User: How can a nanobody grip a site where valines and an isoleucine, which favor burial, lie among glutamates and histidines, which need water or polar partners? The target is a cupin domain-containing protein from Bacillales.

Target sequence: MKRFKFSRETGKKVTHFDSHFIMTKLVMTDSATHVGMVYLEPGDMIGFHETVVNQLLLVIDGEGEVRGETGSSFPISAGEAVFWEKGEGHETKTAVGLTALVVESETLQPHASLEVK

Starting nanobody: EVQLLESGGGEVQPGGSLRLSCAASGFTFSSYVMSWYRQAPGKQREWVSTIVPGDYTLYAESVKGRFTISRDNAKNTLYLQMSSLRAEDTAVYYCAKIDGFFWPQYDQMMDYWGQGTLVTVKP

This is the structural model for those sequences.
């Protein structure tokens, strides 16, 4: 697994057309793509299982822990993401609650501008 | 309308073989994740196997090396070849479809189910 930060610090300021915002690009893919939200209450988990395509889990709110095949757990919180390659076993759990966006696609990659943790 | 129709169940001796089929209609069969599940009497429904577009396959540990999932996209048919059958394989077997890729090992993520076909492995 690979872990990333997605924040305004890695984004680009946009001012064209009298605009004022920061854009942070998250993913690249050229295949059919599925996007979902997961809502974990305190003590909930996404139990250990193998991914069937590449997956990016982006934490929007709260915090938790993620682990891969090696069994070592790593903290993850809002503004952070984890990338799982097709065939990787993975698990996500939270003591306090966690809301995340899940993106899945055969050719999914994290955008190259994301900060590696 | 999505329809899934299982067949090929029956009685078999221990160590025997069966091939289950699931005739699918109402969607572009080759584009979707398809799974087999089973439910023994008095037990929770359990994941058996999954096949993904591009023919990547996964198996529950209890069936690995004995069962083979496959599909024939020209016939819109999912298969489960079962070998070395044991008494604990006795169950109703279900064909299932998920819209998307989200964790097809989770029965609650399935969007559509067949009616099931009974497999009985004699003691």
């Amino acid at each position: 697994m690979k872990r990333f930060k997605f924040s305004r610090e890695t984004g680009k300021k946009v001012t064209h057309f009298d605009s004022h915002f920061i854009m942070t690009k998250l993913v690249m893919t050229d295949s059919a793509t599925h996007v979902g939200m997961v809502y974990l209450e305190p003590g909930d988990m996404i139990g250990f299982h193998e991914t069937v395509v590449n997956q990016l889990l982006l934490v929007i709110d709260g915090e938790g822990e993620v682990r891969g095949e090696t069994g070592s757990s790593f903290p993850i919180s809002a503004g952070e993401a984890v990338f799982w390659e097709k065939g990787e076993g993975h698990e996500t759990k939270t003591a306090v609650g966690l809301t995340a966006l899940v993106v899945e696609s055969e050719t999914l990659q994290p955008h190259a501008s994301l900060e590696v943790k | 309308e999505v329809q899934l129709l299982e067949s090929g169940g029956g009685e078999v001796q221990p160590g025997g073989s069966l091939r289950l089929s699931c005739a699918a209609s109402g969607f572009t069969f080759s584009s979707y994740v398809m799974s087999w599940y089973r439910q023994a009497p008095g037990k929770q429904r359990e994941w058996v196997s999954t096949i993904v577009p591009g023919d990547y396959t996964l198996y529950a540990e209890s069936v690995k090396g004995r069962f083979t999932i496959s599909r024939d996209n020209a016939k819109n048919t999912l298969y489960l070849q079962m070998s070395s059958l044991r008494a604990e394989d006795t169950a109703v077997y279900y064909c299932a479809k998920i819209d998307g890729f989200f964790w097809p090992q989770y029965d609650q993520m399935m969007d559509y189910w067949g009616q099931g076909t009974l497999v009985t492995v004699k003691p």

Expert: It has to cover the nonpolar surface without stranding the polar groups. The starting design approaches this site, made mostly of strands, with CDR2 and CDR3. All structures and binding effects here are computed, and none is measured. Numbering runs sequentially along each chain, without an antibody scheme, and every mutation is in the binder.

User: What does M109F do? This CDR3 methionine has no steady contact with the target.

Expert: Predicted affinity is far lower than for the start, and no reliable pose emerges. Contacts don't explain this, though the rigid ring may disturb the loop's shape.

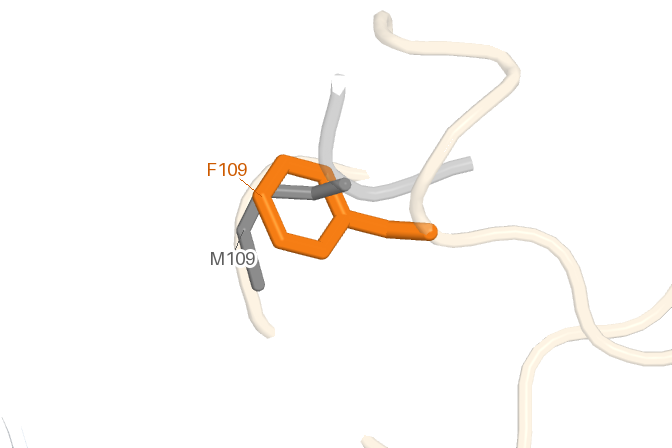
M109F is shown with the old side chain gray and the new one orange; target residues, blue in close-ups, are too distant to appear. Throughout, dashed lines are the polar contacts of just the one model drawn; the discussion ignores those that don't recur across predictions.

User: And G100N, where the CDR3 glycine only grazes target H34?

Expert: Predicted affinity decreases sharply, leaving the binder's placement uncertain. Glycine may permit a backbone bend or a close approach that asparagine cannot.

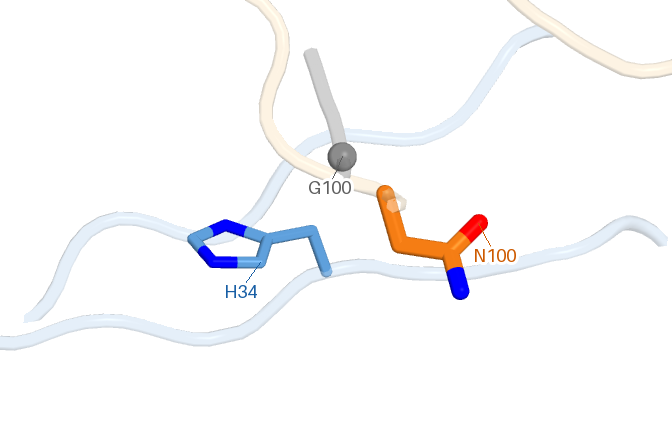
G100N is shown beside target H34.

User: What about Y56S/P104Q? In CDR2, Y56 hydrogen-bonds to target E50 and rests against target K86, while P104 in CDR3 touches target V52.

Expert: This design is far inferior by the score, and its contacts are unresolved. Both mutations trade a ring for a polar side chain, probably sacrificing packing, but their effects cannot be separated.

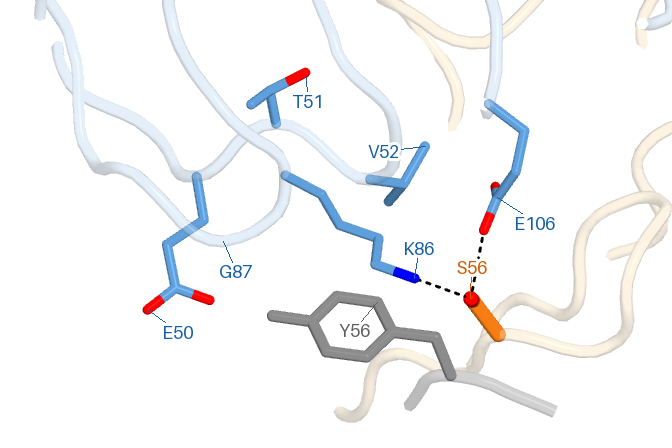
Y56S is shown near target E50, V52 and K86.

User: Take F102N/W103H/P104Y/Y106L in CDR3. F102 meets target H34, V35, G36, V102 and E104; W103 meets target V38, I46, H49 and V102; P104 touches target V52; and Y106 hydrogen-bonds to target G47 and H49.

Expert: Predicted affinity is much lower. No dependable complex forms, plausibly because so much of the loop's nonpolar contact surface changes at once.

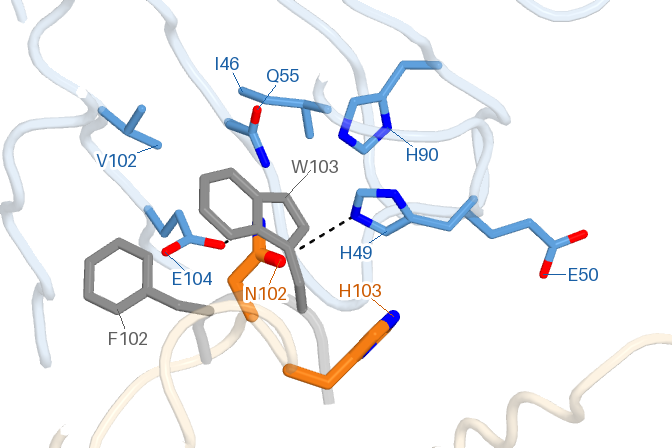
W103H and F102N are shown among target I46, H49, V102 and E104.

User: What of F102Y/W103Q? Besides their packing, F102 has a backbone hydrogen bond to target E104, and W103 hydrogen-bonds to target H49.

Expert: There is a large decrease in predicted affinity, with no trustworthy pose. The added hydroxyl or the amide may be costly to bury near the target's valines.

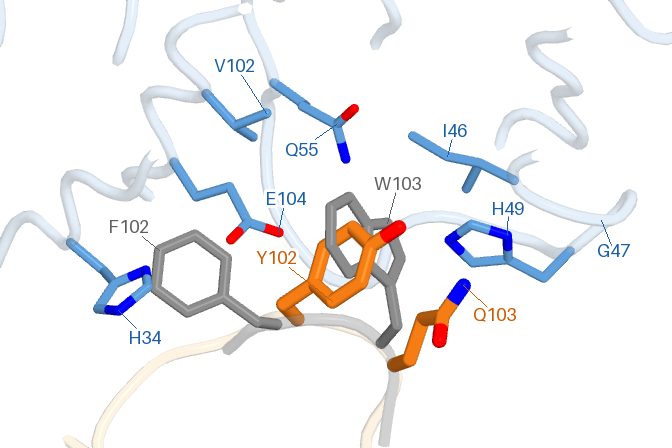
W103Q and F102Y appear with target I46, H49, V102 and E104.

User: How does L58Y/F101N fare? L58 in CDR2 lies against target E50 and V52, and F101 in CDR3 against target H34, V53 and E104.

Expert: By the score it is far inferior, and its binding geometry is unclear. Asparagine may cover target V53 poorly, or the tyrosine may crowd its neighbors.

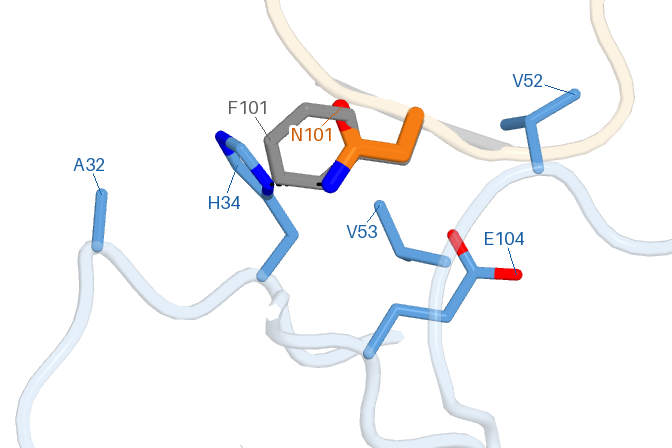
F101N is shown with target H34, V53 and E104.

User: And V33L/Q105P? V33 in CDR1 makes no lasting contact; Q105 in CDR3 leans on target H49 and hydrogen-bonds to the backbone of target E50.

Expert: Predicted affinity decreases greatly. The pose is uncertain, but proline cannot donate that hydrogen bond and restricts the backbone, making it a likely contributor.

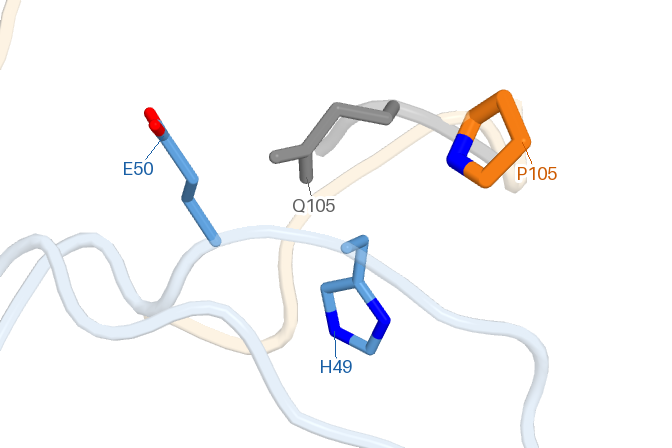
Q105P is shown beside target H49 and E50.

User: Consider L58E/I98S/W103F/Q105P. I98 in CDR3 has no steady partner, while the other three together touch target V38, I46, H49, E50, V52 and V102.

Expert: This design has far lower predicted affinity and no convincing placement. The proline is again suspect, and the new glutamate could repel target E50.

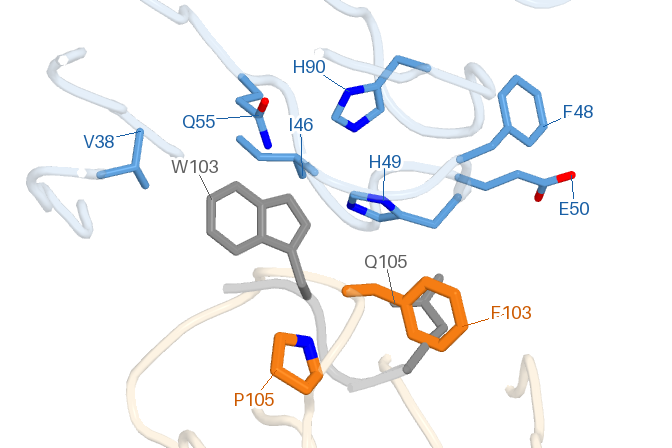
W103F and Q105P appear near target V38, I46, H49 and E50.

User: What happens with F102S/W103H/Q105F/Y106N? F102 lies against target V102 and E104, and the other three all contact target H49.

Expert: It is far inferior by the score, with no new contacts that can be trusted. Serine probably leaves nonpolar surface uncovered, and phenylalanine lacks glutamine's hydrogen-bonding amide.

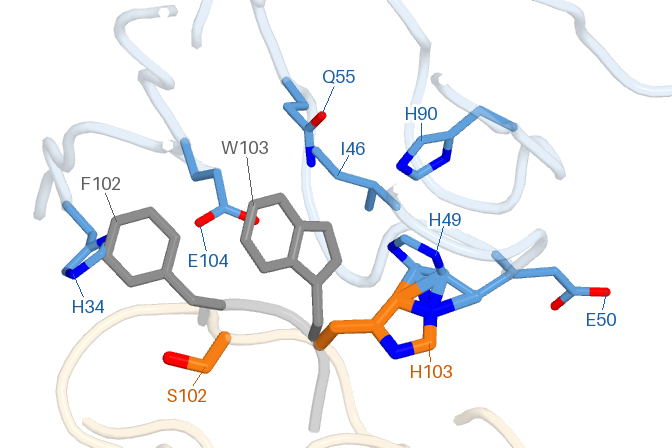
W103H and F102S are shown with target H34, I46, H49 and E104.

User: In CDR2, what about V52A/Y56V? Binder V52 touches the target's own V52, and Y56 reaches target E50 and K86.

Expert: Predicted affinity is much lower, and the pose is unsettled. Both side chains shrink, so CDR2 may no longer reach its partners.

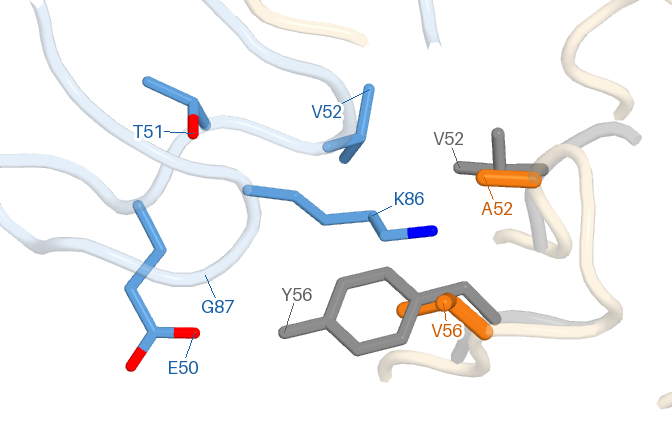
Y56V and V52A appear beside target E50, V52 and K86.

User: And G100H/F102M/W103P/Y106F? G100 brushes target H34, F102 contacts target V102 and E104, and W103 and Y106 hydrogen-bond to target H49.

Expert: Predicted affinity decreases steeply, without a reliable complex. Removing a glycine while adding a proline could reshape CDR3, quite apart from any lost packing.

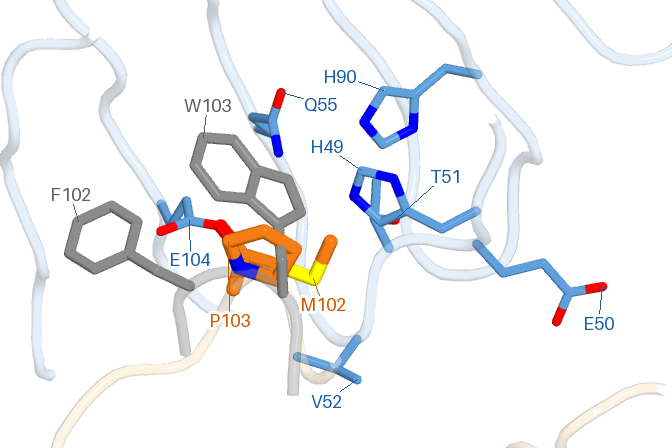
F102M and W103P are shown near target H49, V52 and E104.

User: What does G100L/F101W/W103Q/Y106W give? The first two positions sit by target H34, the other two by target H49.

Expert: The design is far inferior by the score, so the start remains the current lead. Its contacts are uncertain, but three enlarged residues may overfill the site.

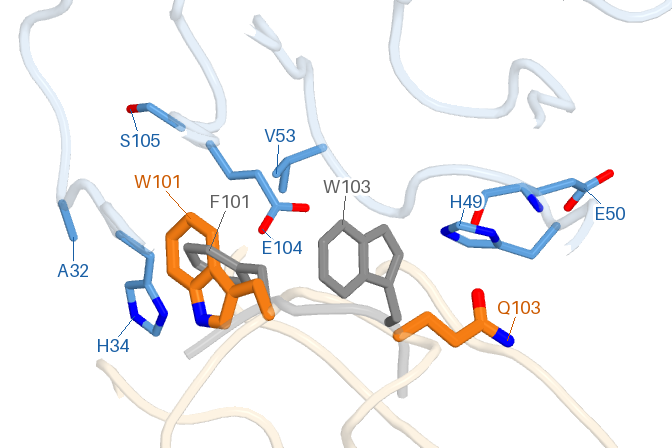
F101W and W103Q appear with target H34, H49, V53 and E104.

User: How about F101Y/F102Q/Y106F/Q108E? Both phenylalanines touch target H34 and E104, Y106 bonds to target G47 and H49, and Q108 in CDR3 has no steady contact.

Expert: Predicted affinity is lower, though less drastically. The pose is again doubtful; glutamine may be a poor substitute for the nonpolar ring of F102.

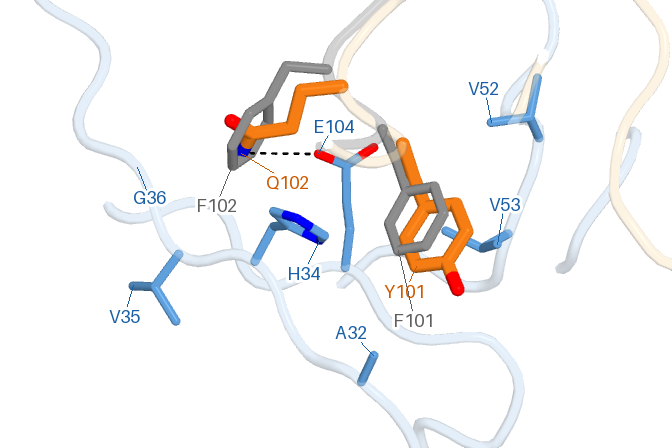
F102Q and F101Y are shown among target H34, V35, V53 and E104.

User: What about Y106I alone? The tyrosine rests on target H49 and hydrogen-bonds both to it and to the backbone of target G47.

Expert: Predicted affinity increases, and this becomes the current lead. I106 makes no steady contact. W103 gains target G47 but loses target V38, and F102 loses target H34 and V35. These contacts don't explain the gain, though the tyrosine's hydrogen bonds appear dispensable.

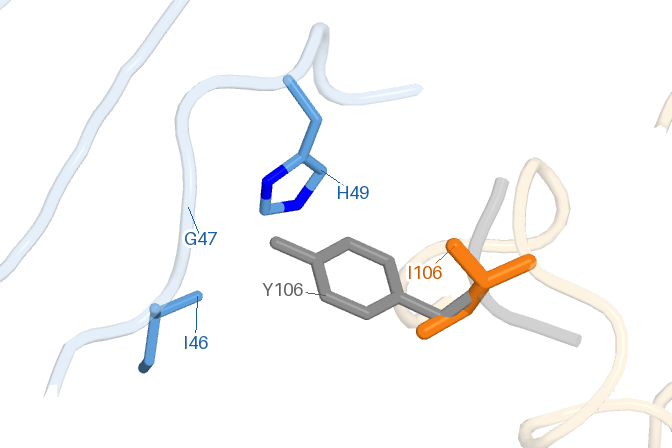
Y106I is shown beside target I46, G47 and H49.

User: From that lead, what does Y56R/D99R/F101L/F102P do? Y56 contacts target E50 and K86, D99 in CDR3 skims target H34, F101 covers target V53, and F102 keeps its backbone bond to target E104.

Expert: Predicted affinity is far lower, with no credible pose. Proline lacks a backbone NH and may break that bond, while arginine at 56 could be unwelcome beside target K86.

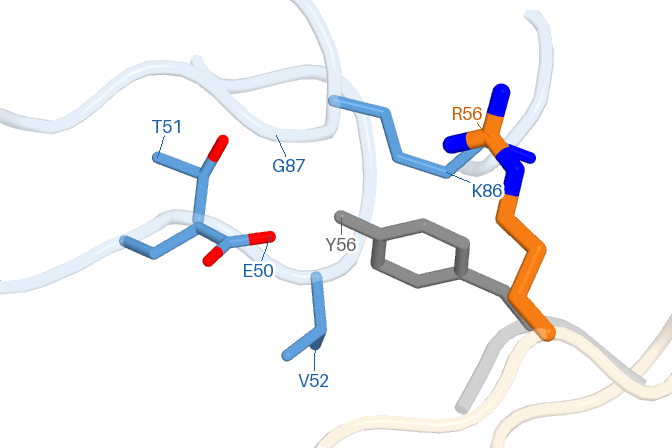
Y56R, laid onto the earlier design's pose, is shown with target E50, V52 and K86.

User: And G54S/Y56F in CDR2? G54 has no regular partner, while Y56 hydrogen-bonds to target E50 and lies along target K86.

Expert: Predicted affinity is about unchanged, and the current lead stays. S54 forms hydrogen bonds to target E106, including through backbone. F56 gives up the bond to target E50 and nestles against target V52, K86 and G87, while L58 loses target V52. Gains and losses may cancel.

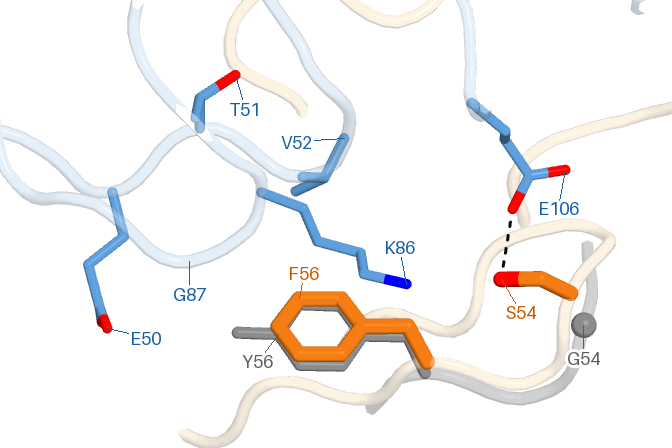
Y56F and G54S appear with target E50, V52, K86, G87 and E106.

User: What of Y32D/D99N/F101Y/F102N? Y32 in CDR1 has no steady contact, D99 grazes target H34, and both phenylalanines press on target E104.

Expert: It is far inferior to the current lead by the score, and cannot be placed reliably. Losing the F102 ring is a plausible cause, though it is not isolated.

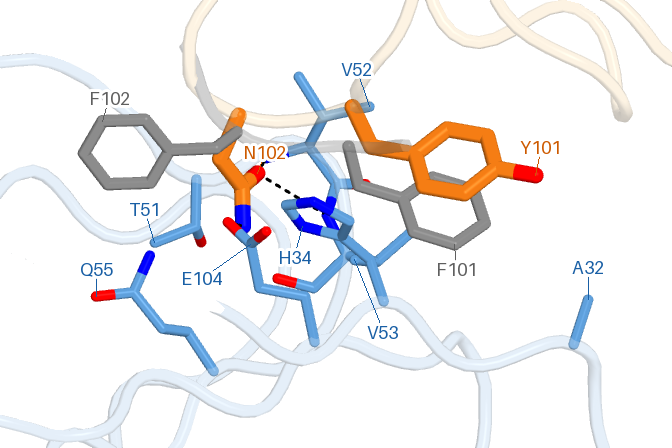
F102N and F101Y are shown near target H34, V52, V53 and E104.

User: How does G54S/Y56F/F101Y/W103A compare? G54 has no steady partner, Y56 meets target E50 and K86, F101 meets target H34, V53 and E104, and W103 meets target I46, G47 and H49.

Expert: Predicted affinity is higher, and all four mutations join Y106I in the current lead. S54 hydrogen-bonds to target E106, and F56 sits against target V52, K86 and G87. Y101 adds target V52 to the old contacts. A103 keeps only target H49, while F102 gains target I46 and Q105 regains target H49. Since the CDR2 pair is neutral by itself, the gain probably involves Y101, A103 or both; alanine may leave room for its neighbors to settle.

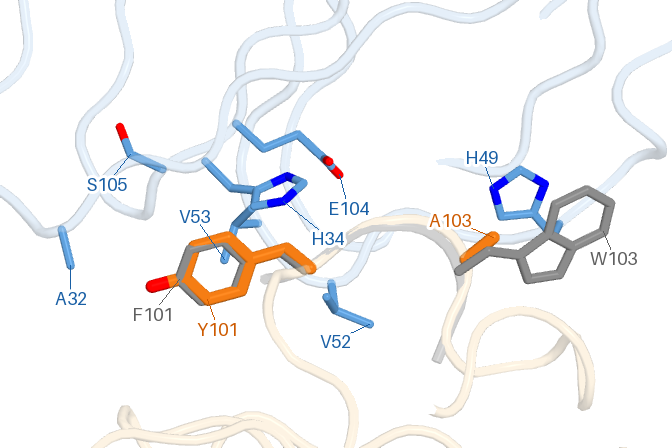
F101Y and W103A appear with target H34, H49, V52, V53 and E104.

User: And I106F/D107E? Neither CDR3 residue has a steady target contact in that lead.

Expert: This design is superior by the score and becomes the current lead. F106 lies against target I46, G47 and H49, while E107 still has no steady partner. The ring probably helps by covering surface that W103 once touched, although the two mutations are not separated.

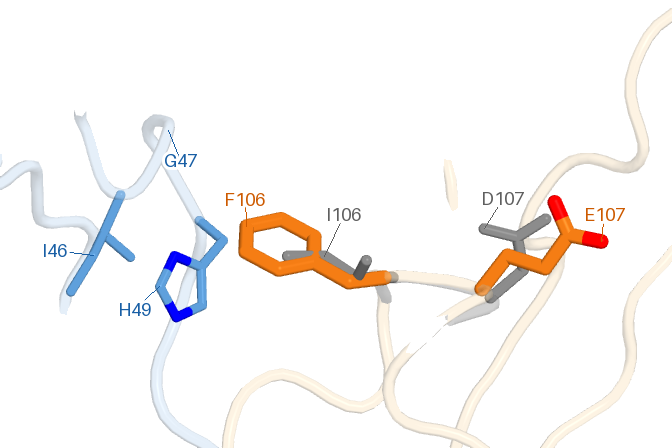
I106F and D107E are shown with target I46, G47 and H49.

User: Which design is best overall?

Expert: That last one, which differs from the start by G54S/Y56F/F101Y/W103A/Y106F/D107E. Its predicted affinity is far higher than the start's, and its interface is modelled with confidence.

Final nanobody: EVQLLESGGGEVQPGGSLRLSCAASGFTFSSYVMSWYRQAPGKQREWVSTIVPSDFTLYAESVKGRFTISRDNAKNTLYLQMSSLRAEDTAVYYCAKIDGYFAPQFEQMMDYWGQGTLVTVKP

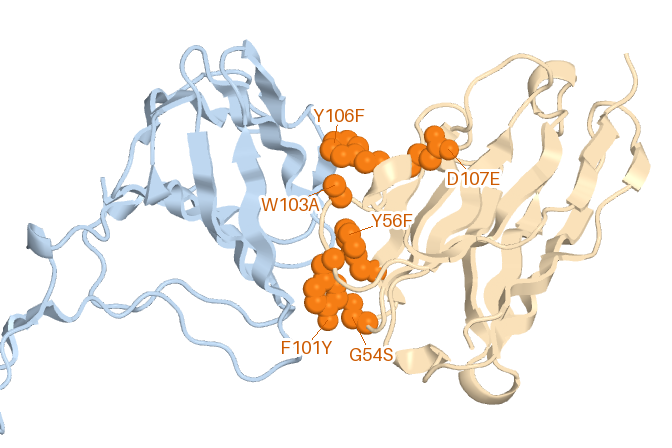
The whole final complex is shown with the target pale blue, the binder pale orange and the side chains that differ from the start as orange spheres.

User: So what does this target want from a binder?

Expert: The predictions favor aromatic packing from CDR3: Y101 over target H34, V52, V53 and E104; F102 against target I46, V102 and E104, with a backbone bond to the last; and F106 over target I46, G47 and H49. In that setting, a small alanine suffices at 103. P104 covers target V52, and Q105 supplies an amide for the backbone of target E50. In CDR2, they favor a ring at 56, beside target K86, supported by the binder's aliphatic V52 and L58.

They disfavor G100N and M109F, each costly alone despite little or no direct contact at those positions. Replacing F102, putting proline at 105 or removing the ring at 56 also accompanies lower predicted affinity every time, though always alongside other mutations, so these are less certain things to avoid.